The surface this binder covers combines a short strand, the loop leading into it, faces of neighbouring helices, and the loop at the chain's end. It offers greasy side chains, exposed backbone, and both acidic and basic groups. The target is 50S ribosomal protein L7ae from Oscillospiraceae, a protein of the large ribosomal subunit, and the binder is a nanobody. Structures and outcomes alike are computed: every effect on binding reported here is a computational prediction, not an experimental measurement.

Target sequence: MKNSKRRWRKVNDRLLNFLGLCRRAGKMKIGCDTVIESVELKNAKLVLLANDISENTKKKVISAISGTTYEILDYSKDELSFALGKTCAVLSVEDEGFAKKLSELISNKGGTLND

Starting binder sequence: QVQLVESGGGLVQAGGSLRLSCAASGRTSSLAAMGWFRQAQGKEREFVATIIFGTGRTYYTNSVKGRFTISRDDATNTVYLQMNSLKPEDTAIYYCAAARYLSISGRGLEEEYDYWGQGTQVTVSS

Residues are numbered sequentially along each chain. In the starting model, the binder's CDR3 runs beside the target's strand, where Leu102 and Ile104 share backbone hydrogen bonds with Tyr70. CDR1 sits by the target's Gly67 loop, and CDR2 faces the helix carrying Glu104. Each variant below is built on the incumbent, the best design so far.

The first edit is G108R, late in the binder's CDR3. Gly108 only grazes the target's Leu113. Once the G108R variant is considered, binding to the target is expected to increase relative to the incumbent, so the edit is kept. Arg108 itself finds no steady partner. Elsewhere, binder Thr55 now meets target Ala99 and binder Tyr59 meets Ser107, while binder Phe47 leaves Leu113. These shifts do not clearly explain the gain.

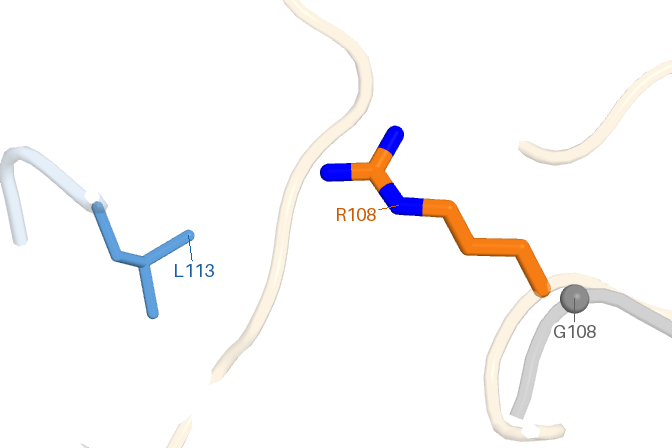
Close-up of G108R near the target's Leu113, with the old side chain in gray, the new one in orange and the target in blue. Dashes in these pictures mark polar contacts in a single prediction; the text goes by what most predictions agree on, which may be fewer bonds.

Next comes Y59I/R107K. The binder's Tyr59, in CDR2, rests against target Ser107; its Arg107, in CDR3, lies at the fringe of Ser107 and Leu113. Introduced into the binder, Y59I/R107K gives a predicted affinity that is compromised, and the incumbent stays. The model does not settle on a reliable placement, so there are no new contacts to read. Losing tyrosine's aromatic ring and polar hydroxyl may matter, but the pair cannot be separated here.

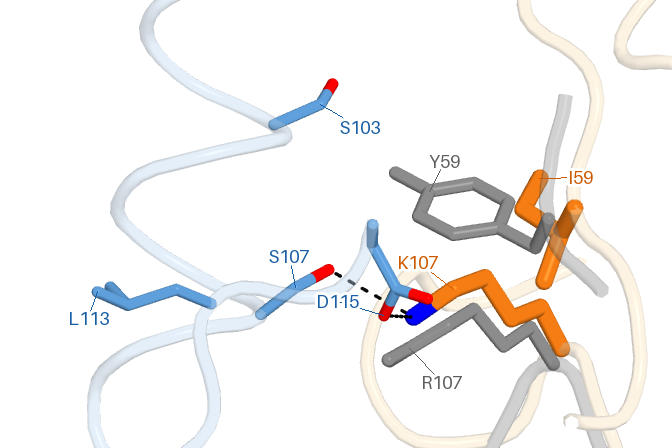
Close-up of Y59I/R107K with the target's Ser103, Ser107, Leu113 and Asp115.

S30W/L102I changes CDR1 and CDR3 together. The binder's Ser30 uses its backbone to hydrogen-bond target Ser66 and Gly67, and Leu102 pairs backbone to backbone with Tyr70. It is S30W/L102I whose consequences are considered here: predicted binding worsens, and neither edit is carried forward. Trp30 lies against Ser66 and keeps the Gly67 bond, while Ile102 keeps its bond to Tyr70. Binder Tyr59, however, loses Ser107. A large aromatic ring may gain little from a small, polar serine, though the decline cannot be assigned to either edit.

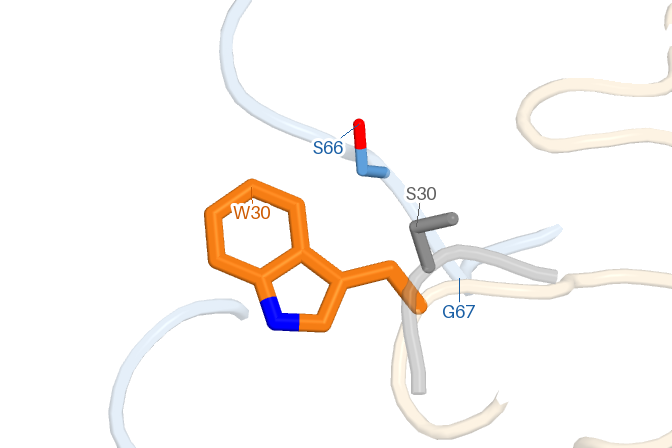
Close-up of S30W with the target's Ser66 and Gly67.

A32L/S105N again pairs CDR1 with CDR3. The binder's Ala32 nestles against target Gly67 and Thr68; Ser105 hydrogen-bonds Glu71 through both its backbone and its side chain. Engineered into the incumbent, A32L/S105N is predicted to loosen binding greatly, so the incumbent is unchanged. No trustworthy pose emerges. Both replacements are bulkier than the originals, which may crowd the interface, but this variant cannot say which one does the harm.

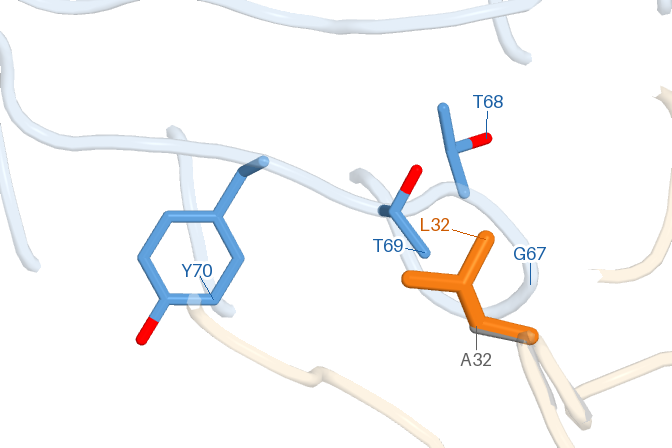
Close-up of A32L, laid onto the earlier design's pose, with the target's Gly67, Thr68, Thr69 and Tyr70.

A32V changes the CDR1 position alone, where the binder's Ala32 touches target Gly67 and Thr68. In the A32V variant, the binder's modelled hold on the target is weaker, and alanine remains. Val32 still meets Gly67 but no longer Thr68, and neighbouring Ser30 loses its backbone hydrogen bond to Ser66. The likely reason is size: valine's extra bulk seems to suit this spot less well than alanine.

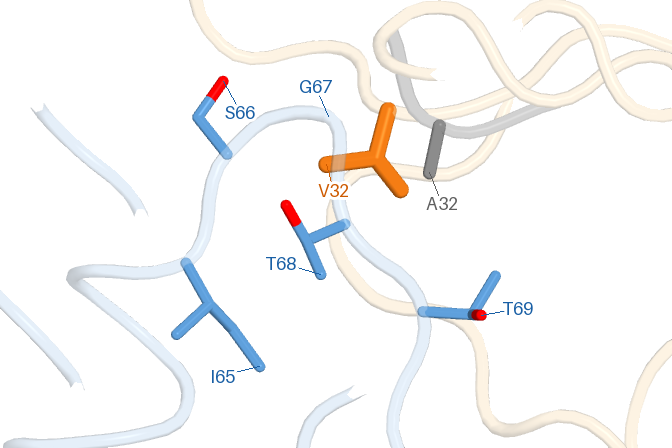
Close-up of A32V with the target's Ile65, Ser66, Gly67, Thr68 and Thr69.

S105V changes the CDR3 serine by itself. The binder's Ser105 hydrogen-bonds target Glu71 with both backbone and side chain. Once the S105V variant is considered, binding is expected to decrease sharply relative to the incumbent, which keeps its serine. The modelled complex is too uncertain to yield contacts. Valine has no polar side-chain group, so it cannot replace the side-chain hydrogen bond to Glu71; that is the probable cost.

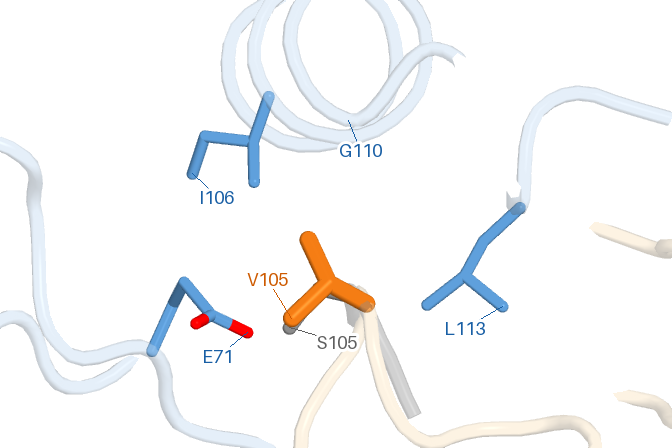
Close-up of S105V with the target's Glu71, Ile106, Gly110 and Leu113.

R107E reverses a charge in CDR3. The binder's Arg107 makes only light contact with target Ser107 and Leu113. Introduced into the binder, R107E gives a predicted affinity that is severely compromised, and arginine stays. The model offers no dependable arrangement of the two chains. A plausible reason is charge: the target's Asp115 lies in the same loop as Leu113, and a negative side chain would be less welcome near it than a positive one.

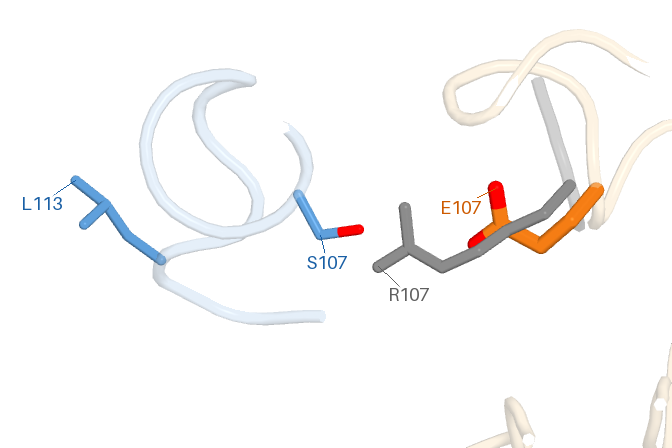
Close-up of R107E with the target's Ser107 and Leu113.

L102Y puts an aromatic residue beside the target's strand. The binder's Leu102 is joined to target Tyr70 by a backbone-to-backbone hydrogen bond. It is L102Y whose effect is now reported: predicted binding worsens greatly, and leucine is retained. The new pose cannot be relied on. Since the listed bond does not involve the leucine side chain, the contacts do not explain the result; tyrosine's larger, more polar side chain may simply fit poorly.

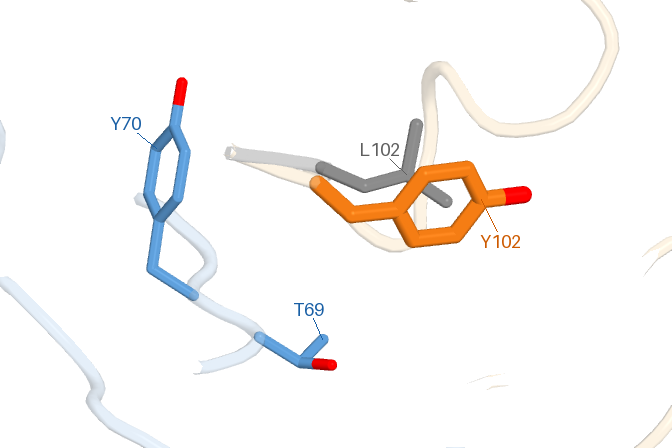
Close-up of L102Y with the target's Thr69 and Tyr70.

I104Y enlarges another CDR3 side chain. The binder's Ile104 packs against target Ile106 and Ser107, while its backbone hydrogen-bonds Tyr70 and Glu71. Engineered into the incumbent, I104Y is predicted to loosen binding greatly, so isoleucine stays. The model loses confidence in how the chains meet. Tyrosine is bulkier and more polar, and probably does not suit the space isoleucine fills.

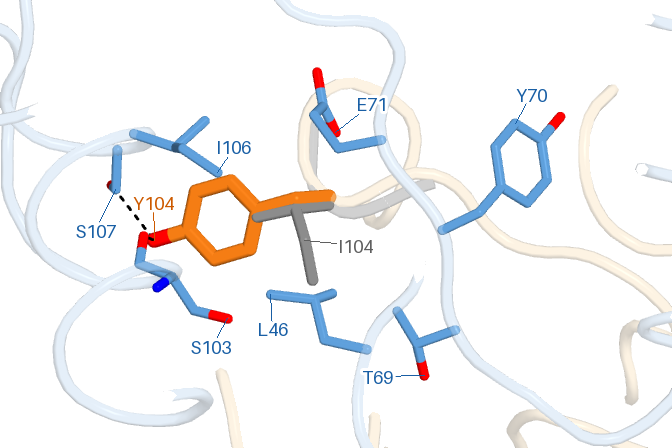
Close-up of I104Y with the target's Leu46, Thr69, Tyr70, Glu71, Ser103, Ile106 and Ser107.

I52V trims a side chain in CDR2, where the binder's Ile52 packs against target Thr69. In the I52V variant, the binder's predicted hold on the target is essentially unchanged, and the edit is not adopted. Val52 keeps the Thr69 contact, and binder Arg57 also reaches Lys100. Valine is only slightly smaller and similarly greasy, which likely explains the tolerance.

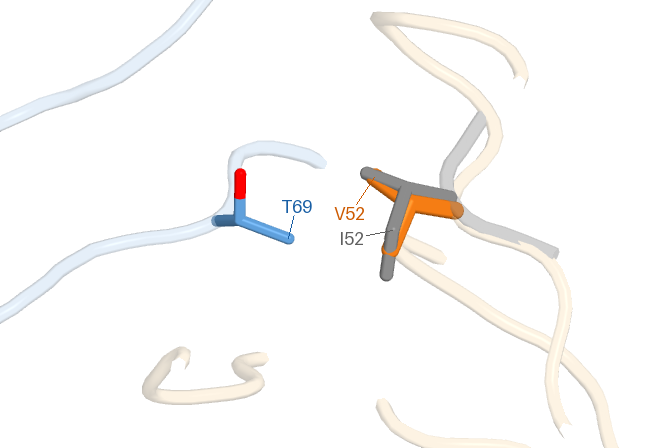
Close-up of I52V with the target's Thr69.

I104A returns to the CDR3 isoleucine, this time shrinking it. The binder's Ile104 still packs on target Ile106 and Ser107 and makes backbone hydrogen bonds to Tyr70 and Glu71. Once the I104A variant is considered, binding is expected to decrease sharply relative to the incumbent, which is left as it was. No reliable pose is available. Alanine probably gives up too much hydrophobic surface; alongside I104Y, this suggests that an intermediate, greasy side chain suits the position.

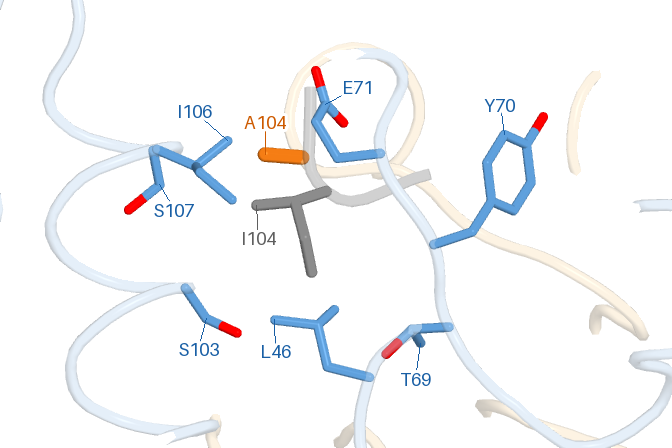
Close-up of I104A, laid onto the earlier design's pose, with the target's Leu46, Thr69, Tyr70, Glu71, Ser103, Ile106 and Ser107.

T58E adds a negative charge to CDR2, where the binder's Thr58 just brushes target Asp115. Introduced into the binder, T58E gives a predicted affinity that is conserved, and the incumbent carries on without it. Glu58 has no lasting contact, and binder Arg57 loses its packing on Glu104. The position is hardly engaged before or after, which may be why the edit matters little.

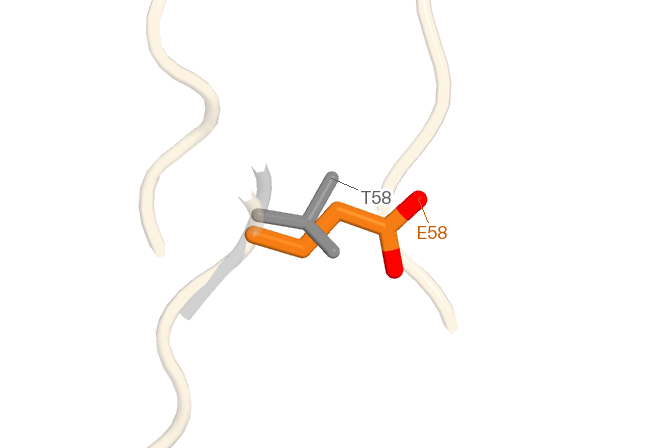
Close-up of T58E, where no target residue is close enough to be drawn.

S30D/R107P changes CDR1 and CDR3. The binder's Ser30 makes backbone hydrogen bonds to target Ser66 and Gly67, and Arg107 skirts Ser107 and Leu113. It is S30D/R107P whose consequences come next: predicted binding worsens greatly, and neither edit is kept. The chains have no well-defined arrangement. Loss of the positive charge at 107 would agree with the R107E result, but S30D could contribute too.

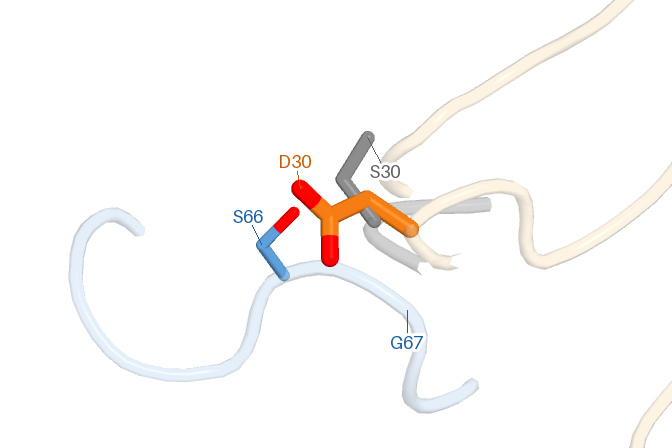
Close-up of S30D with the target's Ser66 and Gly67.

T55I/R57K reshapes CDR2. The binder's Thr55 packs on target Ala99 and Lys100, and Arg57 on Glu104. Engineered into the incumbent, T55I/R57K is predicted to tighten binding greatly, and both edits are carried forward. Ile55 meets Glu96 and Ala99; Lys57 meets Lys100 and Glu104. Binder Tyr59 also gains a side-chain hydrogen bond to the backbone of Ser103, and Ile104 reaches Thr69. A greasier residue beside Ala99 and a retained positive charge beside Glu104 both make sense, but the gain belongs to the pair.

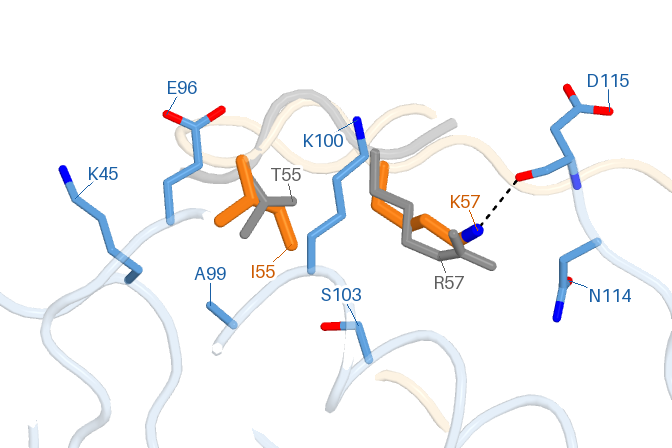
Close-up of T55I/R57K with the target's Lys45, Glu96, Ala99, Lys100, Ser103, Asn114 and Asp115.

Y101I replaces an aromatic residue in CDR3. The binder's Tyr101 packs against target Ile62, Ser63 and Ser66. In the Y101I variant, the binder's predicted hold on the target is stronger, and isoleucine joins the incumbent. Ile101 touches Ile62, Ile65, Ser66 and Tyr70. Binder Ile104 gains packing on Glu71, while Arg107 gives up Ser107. A compact, greasy side chain probably suits the target's isoleucines better than a tyrosine with its polar hydroxyl.

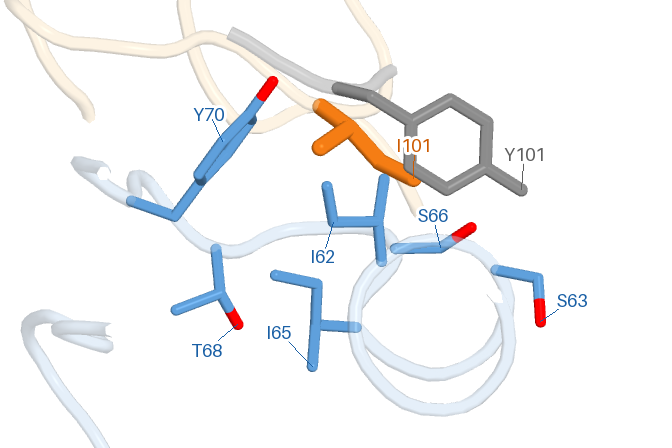
Close-up of Y101I with the target's Ile62, Ser63, Ile65, Ser66, Thr68 and Tyr70.

S30I/L31F makes CDR1 greasier. The binder's Ser30 holds target Gly67 through a backbone-to-backbone hydrogen bond, and Leu31 barely reaches that glycine. Once the S30I/L31F variant is considered, binding is expected to stay level with the incumbent, and the edits are left out. Ile30 keeps the backbone bond, and Phe31 remains peripheral. Binder Arg100 gains a hydrogen bond to the backbone of Ile62, but Ile101 loses Ser66 and Ile104 loses Glu71. The new side chains add little contact of their own, consistent with a level result.

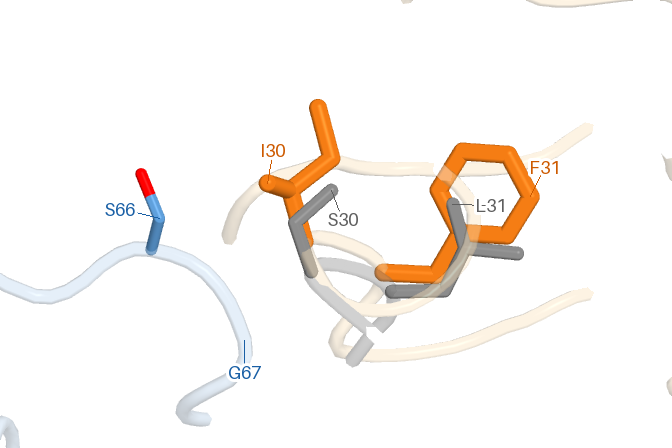
Close-up of S30I/L31F with the target's Ser66 and Gly67.

Y59D revisits CDR2. The binder's Tyr59 hydrogen-bonds the backbone of target Ser103 and packs on Ser107 and Asp115. Introduced into the binder, Y59D gives a predicted affinity that is compromised, so tyrosine stays. Asp59 has no steady contact, and binder Lys57 loses Lys100 and Glu104, although Ile55 gains Lys45. Aspartate lacks the aromatic ring and brings a negative charge near Asp115, a likely reason for the decline.

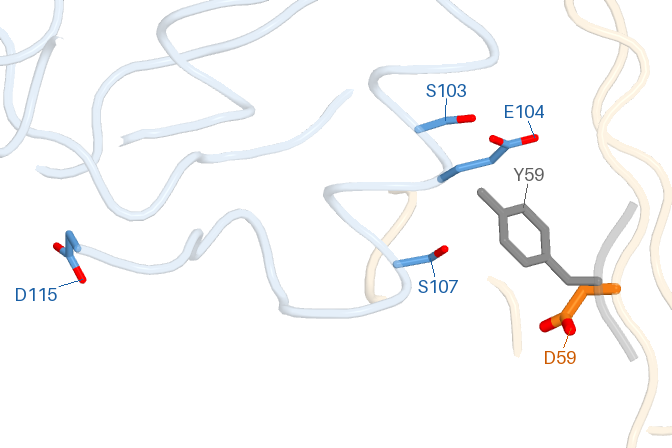
Close-up of Y59D with the target's Ser103, Glu104, Ser107 and Asp115.

The overall best is therefore the incumbent reached with Y101I, which also carries G108R and T55I/R57K. Its predicted binding is far stronger than the starting design's.

Final binder sequence: QVQLVESGGGLVQAGGSLRLSCAASGRTSSLAAMGWFRQAQGKEREFVATIIFGIGKTYYTNSVKGRFTISRDDATNTVYLQMNSLKPEDTAIYYCAAARILSISGRRLEEEYDYWGQGTQVTVSS

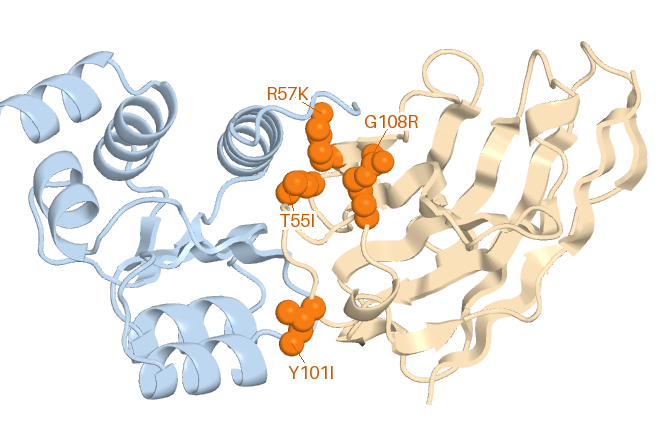
The whole final complex, with the target in pale blue, the binder in pale orange and the side chains that differ from the start shown as orange spheres.

For this target, the predictions favor a CDR3 that holds the strand around Tyr70 and Glu71. Position 104 wants a mid-sized, greasy side chain: both alanine and tyrosine are predicted to cost much. Position 105 wants serine, whose side chain can hydrogen-bond Glu71. Position 101 favors compact isoleucine against Ile62 and Ile65, while tyrosine at 102 is best avoided.

In CDR1, position 32 should stay small beside Gly67 and Thr68. Position 30 contributes mainly through its backbone, and its paired edits leave its side-chain preference uncertain.

In CDR2, isoleucine at 55 and lysine at 57 are favored together, facing Ala99 and Glu104; their separate shares are unknown. Tyrosine at 59 is worth keeping for Ser103, Ser107 and Asp115, whereas position 52 accepts either isoleucine or valine.

Near the target's end, Arg107 is worth keeping: the final model pairs it with Asp115 in a salt bridge, and glutamate there is strongly disfavored. Arginine at 108 is also favored, for reasons the contacts leave open.